Scientist: A leucine sits midway along a greasy stretch of loop on our target, an HTH crp-type domain-containing protein from a bioreactor metagenome.

The target sequence is: MQYIKSLSLNSQGMNRKITMLTQKTLRENILEYLKQQTILQNSATVLLPISKKELADYLGVQRPSLFRELKNLKEEGLIEINNRSVRIVR

The starting nanobody is: QVQLVESGGGSAQPGGSLRLSCAVSGSTSDVSLLGWFRQAPGKQRELVARIARDDGSTNYADSVKGRFTISRDNGWNTVYLQSNSLKPEDSAVYYCNVHVFYRAVRPFYAYWGQGTQVTVSS

Co-folded model of the target and the binder:
């Protein structure tokens, strides 16, 4: 998935190298998204601006995969999540 | 783009109430989150309350839960913060804030008001 997405975004060849350096697991993509949201929202407590269905689409995964990984992150103590309110645990 | 004007700040005694208002104007169709932050002298700016435009979901700082309520008018032209049971530690400059997200694929911008002072006497 990441390679196909990277190649389709790379209409001019030289940016391909940068895109491939950003290939990430689902977990890493979730945490990167949440980190970006903490910066944009100026808070470690994030209110998701979109539904989890829309977030799954954004991340290029099926909803069950997103929900499973969010559960894993919660159980590992890396996030606290209640509905759309997410706190990043340091 | 988006202009934010806060009002309703002022002085209160402990246990008192203030209602803060934020007039929201400009290109607001992509606004997804609206909220209030505050900053006391010598401290970092902190979230007070936020509301999602699409389904009305909220979150609040623990320090204000049960005392403060975020709301808005039907047209999302004004966002309110009803601040009850005020304490001296609520004294701060309160800032209105909106986030504009261009679809889920890209974060876009945050816009901030100029702030309104709330002072609760000890």
């Amino acid at each position: 998935m990441q390679y196909i997405k990277s190649l389709s975004l790379n209409s001019q060849g030289m940016n391909r190298k940068i895109t491939m350096l950003t290939q990430k697991t689902l977990r890493e993509n979730i945490l990167e998204y949440l980190k970006q949201q903490t910066i944009l929202q100026n808070s470690a407590t994030v209110l998701l601006p979109i539904s989890k269905k829309e977030l799954a689409d954004y991340l290029g995964v099926q909803r069950p995969s997103l929900f499973r990984e969010l559960k894993n992150l919660k159980e590992e103590g890396l996030i606290e999540i209640n509905n759309r309110s997410v706190r990043i645990v340091r | 783009q988006v202009q934010l004007v806060e009002s309703g700040g002022g002085s209160a005694q402990p246990g008192g109430s203030l209602r803060l208002s934020c007039a929201v104007s400009g290109s607001t169709s992509d606004v997804s989150l609206l909220g209030w932050f505050r900053q006391a002298p010598g401290k970092q700016r902190e979230l007070v309350a936020r509301i999602a435009r699409d389904d009305g979901s909220t979150n609040y700082a623990d320090s204000v839960k049960g005392r403060f309520t975020i709301s808005r008018d039907n047209g999302w032209n004004t966002v309110y913060l009803q601040s009850n049971s005020l304490k001296p530690e609520d004294s701060a400059v309160y800032y209105c804030n909106v986030h504009v997200f261009y679809r889920a694929v890209r974060p876009f911008y945050a816009y901030w008001g100029q702030g309104t002072q709330v002072t609760v006497s000890s």

How do they meet?

Colleague: The structures and binding effects here all come from computation, not measurement. Numbering sequentially along each chain, with no antibody scheme, that leucine is target L47. Binder L33 in CDR1 and R50 and N59 in CDR2 lie against it. Binder R50 also hydrogen-bonds to target Q41, while binder D54 and D55 form salt bridges with target R84.

Scientist: Is predicted binding lower or higher after L33->A/T58->M in the binder?

Colleague: Lower. Binder L33 rests on target Q41, L47 and P49, whereas binder T58 only grazes that leucine. Alanine may leave a gap, but the mutant has no reliable pose, and the changes can't be separated.

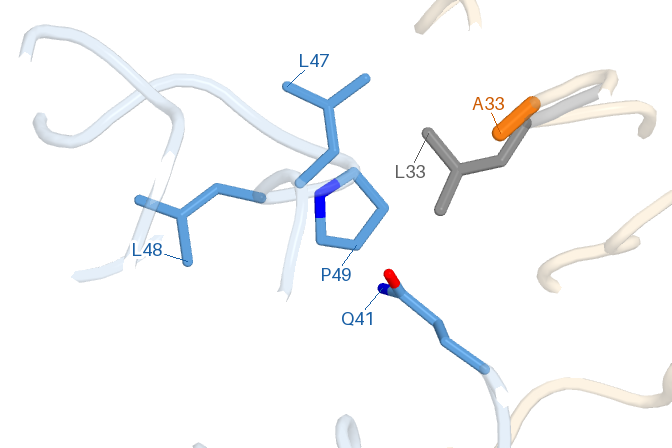
L33->A overlaid on the earlier pose near target Q41, L47 and P49, with the old side chain gray, the new orange and target residues blue. Dashes in these pictures mark polar contacts in a single prediction; the text counts only contacts that most of the models share.

Scientist: How should S32->G/L33->P/P107->F rank against the starting design?

Colleague: Below it in predicted binding, with no dependable pose. Binder S32 and P107 hardly reach the target, so I suspect the proline at 33, which removes a packed leucine and restricts the backbone.

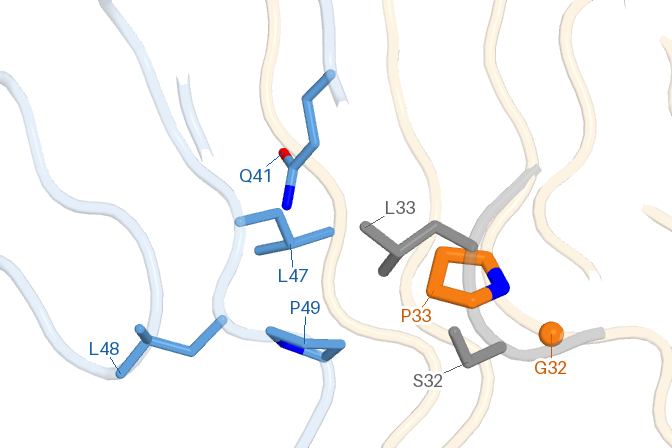
L33->P and S32->G overlaid on the earlier pose near target Q41, L47 and P49.

Scientist: What would you expect from L33->F/D54->T/N59->R?

Colleague: Weaker binding, likely. It replaces that same leucine and the binder's polar partners for target R84 and S85. The mutant can't be placed confidently, so its new contacts are unknown.

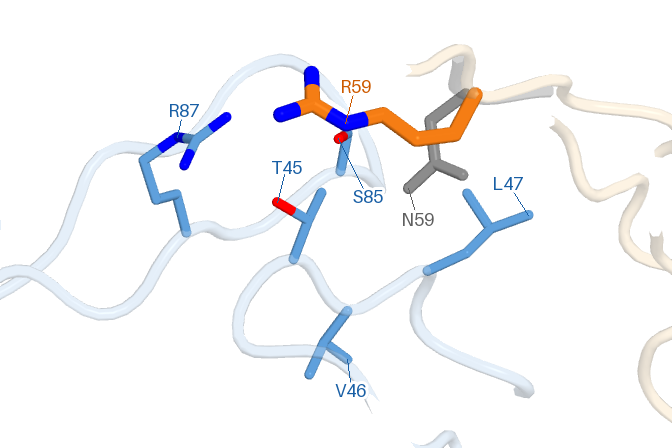
N59->R overlaid on the earlier pose near target T45, L47 and S85.

Scientist: Where does R50->L land relative to the start?

Colleague: Far above it in the predictions, so it carries forward. Leucine gives up arginine's hydrogen bonds to target Q41 but still lies against it. The binder repositions, bringing its F37 onto target Q41 and its A52 onto target L47. A compact, uncharged side chain may allow a closer fit.

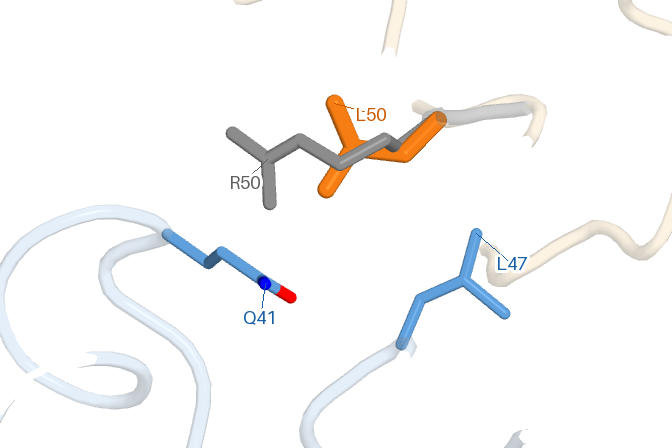
R50->L near target Q41 and L47, with the old binder overlaid on the new pose.

Scientist: Does adding R103->L lower or raise predicted binding?

Colleague: It lowers it. Binder R103, in CDR3, forms a salt bridge with target E54, which leucine merely brushes. Binder R106 also loses its hold on target Y58, suggesting that the charge pair helps position the loop.

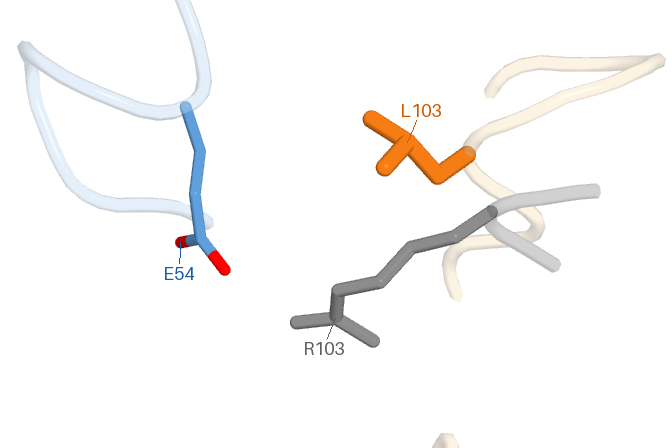
R103->L beside target E54.

Scientist: How does S32->G/L50->V/Y109->R rank against the best design so far?

Colleague: Far below, as computed, and without a trustworthy pose. Binder S32 contacts target P49, and binder L50 contacts target Q41, so shortening both may loosen the fit. Binder Y109 has no consistent contact to lose.

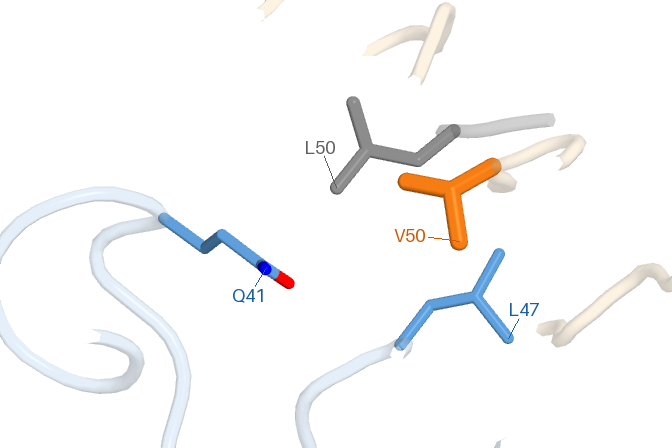
L50->V near target Q41 and L47.

Scientist: What should I expect from I51->W?

Colleague: Much weaker binding, probably. Both side chains only skim target L47, so the contacts don't explain it. Tryptophan's bulk might disturb CDR2 itself.

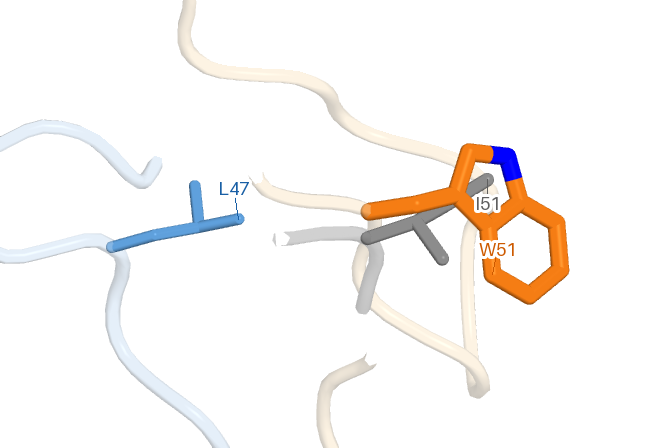
I51->W beside target L47.

Scientist: Where does D54->V/N59->L/P107->S land?

Colleague: Above the best design so far in predicted binding, and all three changes stay. Binder L59 trades a hydrogen bond to the target backbone for packing along target T45, V46 and L47. Binder V54 meets target S51 and R84, and removes a negative charge near target E54. Binder S107 makes no lasting contact. The pose moves, and binder S57 hydrogen-bonds to target N83. Better packing and less repulsion may together outweigh the lost salt bridges to target R84.

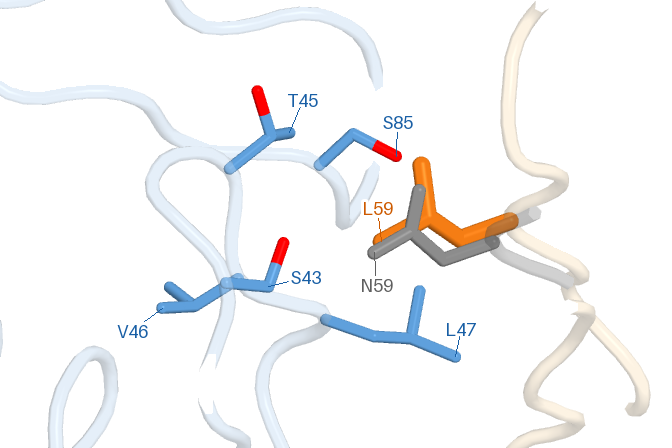
N59->L near target T45, V46, L47 and S85.

Scientist: Is modelled binding lower or higher after L33->I/F108->P/Y109->R?

Colleague: Much lower. Binder F108, in CDR3, nestles among target Y33, L40, P49, I50 and Y58, of which proline keeps only L40. Binder I33 loses target Q41, binder R109 finds no steady partner, and the pose changes. Vacating that hydrophobic patch is a plausible cause, though it isn't isolated here.

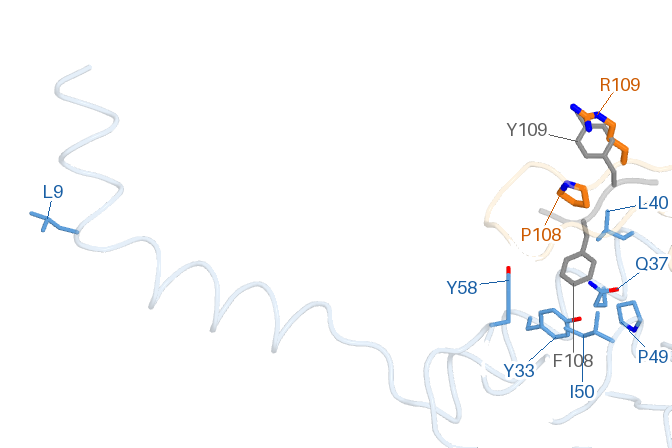
F108->P and Y109->R near target Y33, L40, P49, I50 and Y58.

Scientist: How would you rank L59->W/F101->M/R103->K?

Colleague: Far below the best design so far, by prediction. It alters the leucine on the target loop, a CDR3 ring lying against target I50 and Y58, and the partner of target E54. With no reliable pose, I can't apportion the loss.

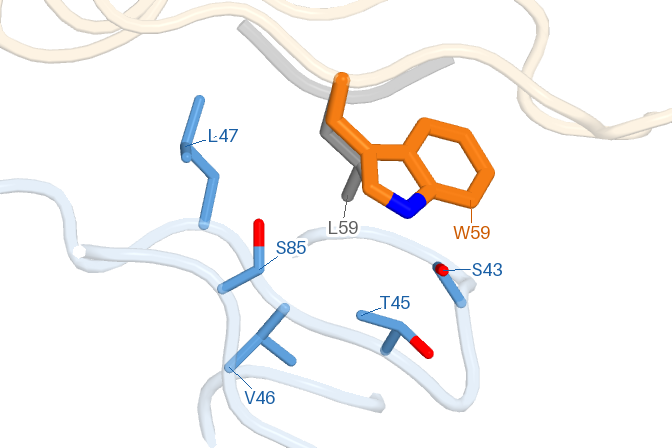
L59->W overlaid on the earlier pose near target T45, V46 and L47.

Scientist: What would you expect with F108->Y alone?

Colleague: Probably weaker binding. Tyrosine gains a hydrogen bond to target Y33 but no longer lies against target I50 and Y58. Accommodating the hydroxyl seems to cost more packing than the bond repays.

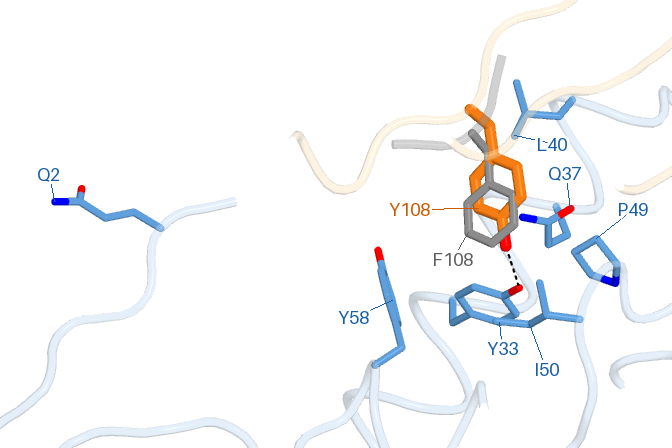
F108->Y near target Y33, L40, P49, I50 and Y58.

Scientist: And where does F108->R fall?

Colleague: Far below the best design so far, as modelled. Arginine hydrogen-bonds to target Y58 but loses all the ring's packing. As with tyrosine, a polar contact appears a poor trade in this hydrophobic patch.

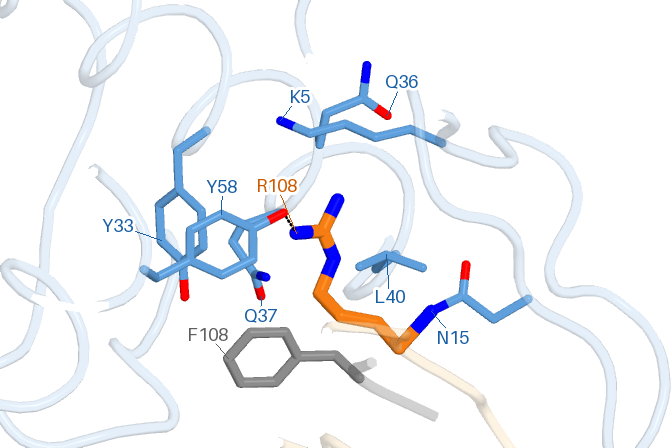
F108->R near target Y33, L40 and Y58.

Scientist: Is predicted binding lower or higher with H99->T/A110->Q?

Colleague: Higher, and both CDR3 changes are kept. Threonine gives up histidine's contacts with target L40 and Q41. Glutamine retains alanine's contact with target L40 and adds a hydrogen bond to its backbone. Either change could supply the gain.

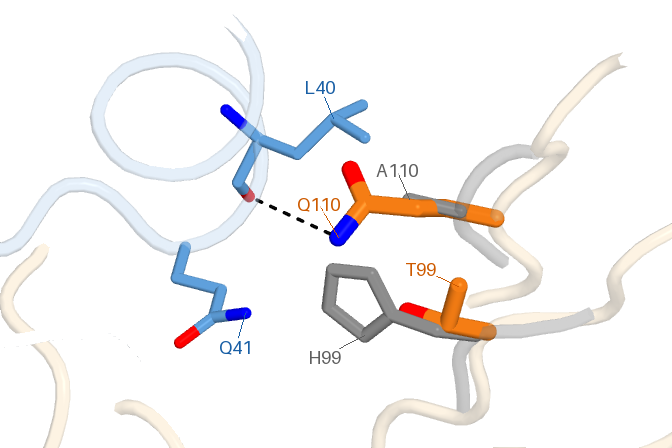
A110->Q and H99->T near target L40 and Q41.

Scientist: How should F101->S/R106->Q/Q110->I rank against that design?

Colleague: Far below it in computed binding. Binder S101 loses the ring's contacts with target I50 and Y58. Binder Q106 and I110 still touch target Y58 and L40, respectively, but lose the hydrogen bonds to their backbones, and the binder shifts. Several losses may contribute.

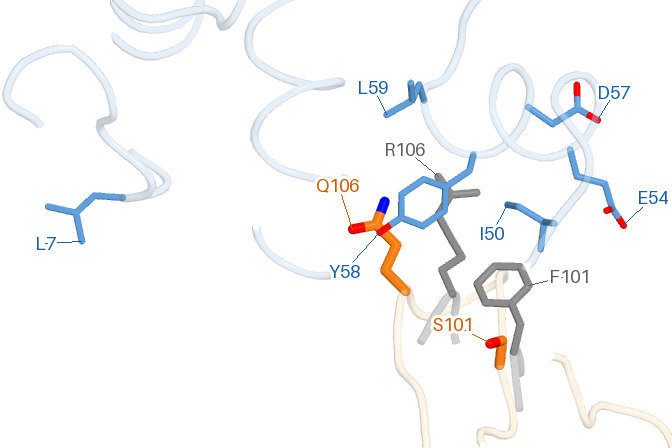
R106->Q and F101->S near target I50, E54 and Y58.

Scientist: What do you expect from Q110->L?

Colleague: Roughly unchanged binding, and glutamine stays. Leucine rests against target L40 without the hydrogen bond, so that bond seems dispensable, or nonpolar contact makes up for it.

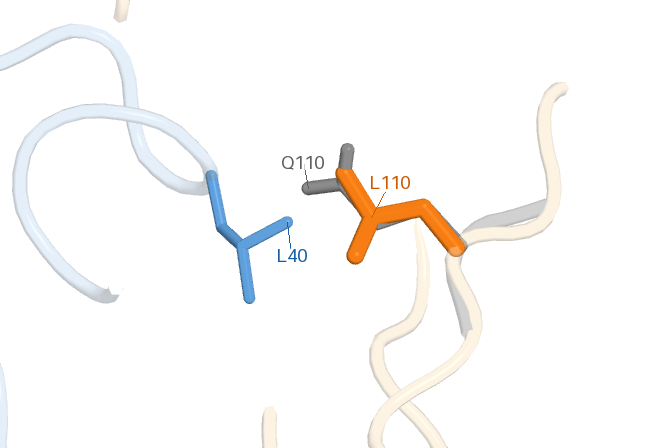
Q110->L beside target L40.

Scientist: Where does L33->Y/L50->F land?

Colleague: Far below the best design so far in the predictions, with no convincing pose. Both binder leucines sit against target Q41 and L47, and adding rings at both positions may overcrowd that shared space.

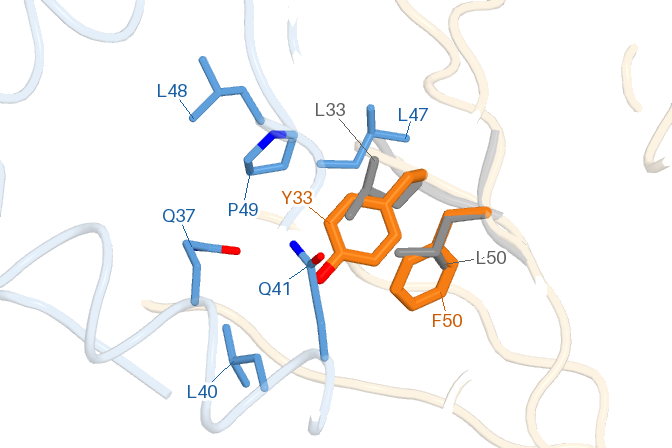
L33->Y and L50->F overlaid on the earlier pose near target Q41, L47 and P49.

Scientist: Does L33->G/L59->V/R106->F lower or raise expected binding?

Colleague: It lowers it sharply. Both leucines on the target loop are trimmed, and phenylalanine's side chain can't hydrogen-bond to the backbone of target Y58. Those are inferences from the old contacts, since the mutant's placement is uncertain.

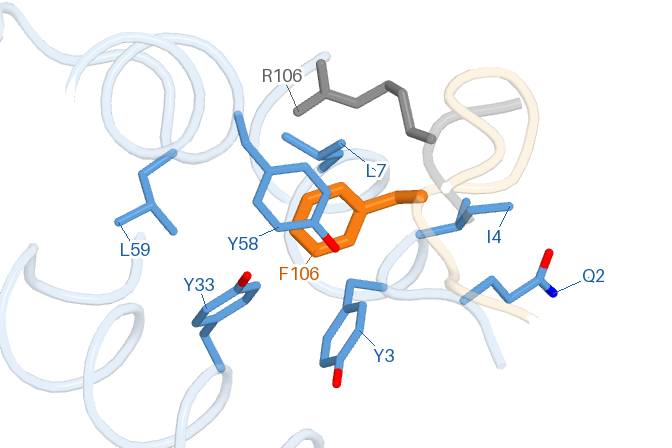
R106->F overlaid on the earlier pose near target Y33, Y58 and L59.

Scientist: How does D55->G/L59->F/V105->L rank?

Colleague: Far below the best design so far, as computed. Binder positions 54 and 55 both lose target R84, and binder F59 keeps target T45 and L47 but misses V46. Binder position 105 has no stable contact either way, so the CDR2 changes seem likelier causes.

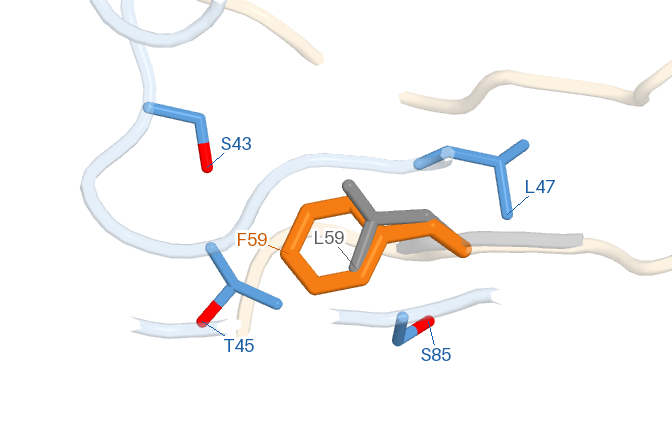
L59->F near target T45 and L47, with the old binder overlaid on the new pose.

Scientist: What would you expect from L59->Y/F101->H/V105->M?

Colleague: Much weaker binding, likely. Binder Y59 also misses target V46. Binder H101 keeps the ring's contacts and hydrogen-bonds to target Y33, while binder M105 just grazes target Y3. As the pose moves, CDR3 gains contacts, but binder V54 and S57 lose target R84, and the bond to target N83 goes. The gains apparently don't cover the losses in CDR2.

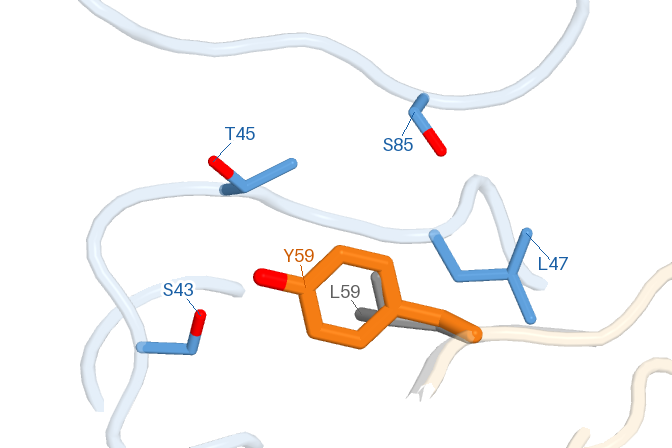
L59->Y near target T45 and L47, with the old binder overlaid on the new pose.

Scientist: Which design comes out best overall?

Colleague: The one carrying R50->L/D54->V/N59->L/H99->T/P107->S/A110->Q. It is predicted to bind far better than the start, with a confidently modelled interface.

Its sequence is: QVQLVESGGGSAQPGGSLRLSCAVSGSTSDVSLLGWFRQAPGKQRELVALIARVDGSTLYADSVKGRFTISRDNGWNTVYLQSNSLKPEDSAVYYCNVTVFYRAVRSFYQYWGQGTQVTVSS

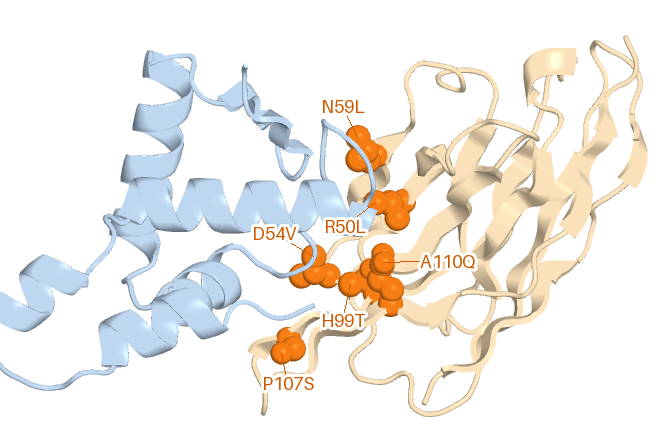
The final complex, with the target pale blue, the binder pale orange and side chains that differ from the start as orange spheres.

Scientist: So what does this target want from a binder?

Colleague: The predictions favor medium-sized nonpolar side chains around target Q41 and the loop from T45 to P49, supplied by binder leucines at 33, 50 and 59. Of those, only position 50 is isolated by a single change. They also favor phenylalanines at binder 108 and, less certainly, 101, covering the patch around target Y33, I50 and Y58.

Around that core, they favor binder R103 paired with target E54. The best design also keeps binder R106 on the backbone of target Y58, and binder V54, D55 and S57 against target R84. Binder position 110 accepts glutamine or leucine against target L40.

The predictions argue against arginine at binder 50, tryptophan at 51, and trading the packing of F108 for a hydrogen bond. Replacing the binder's leucines with smaller or aromatic residues also fares poorly, though always alongside other changes.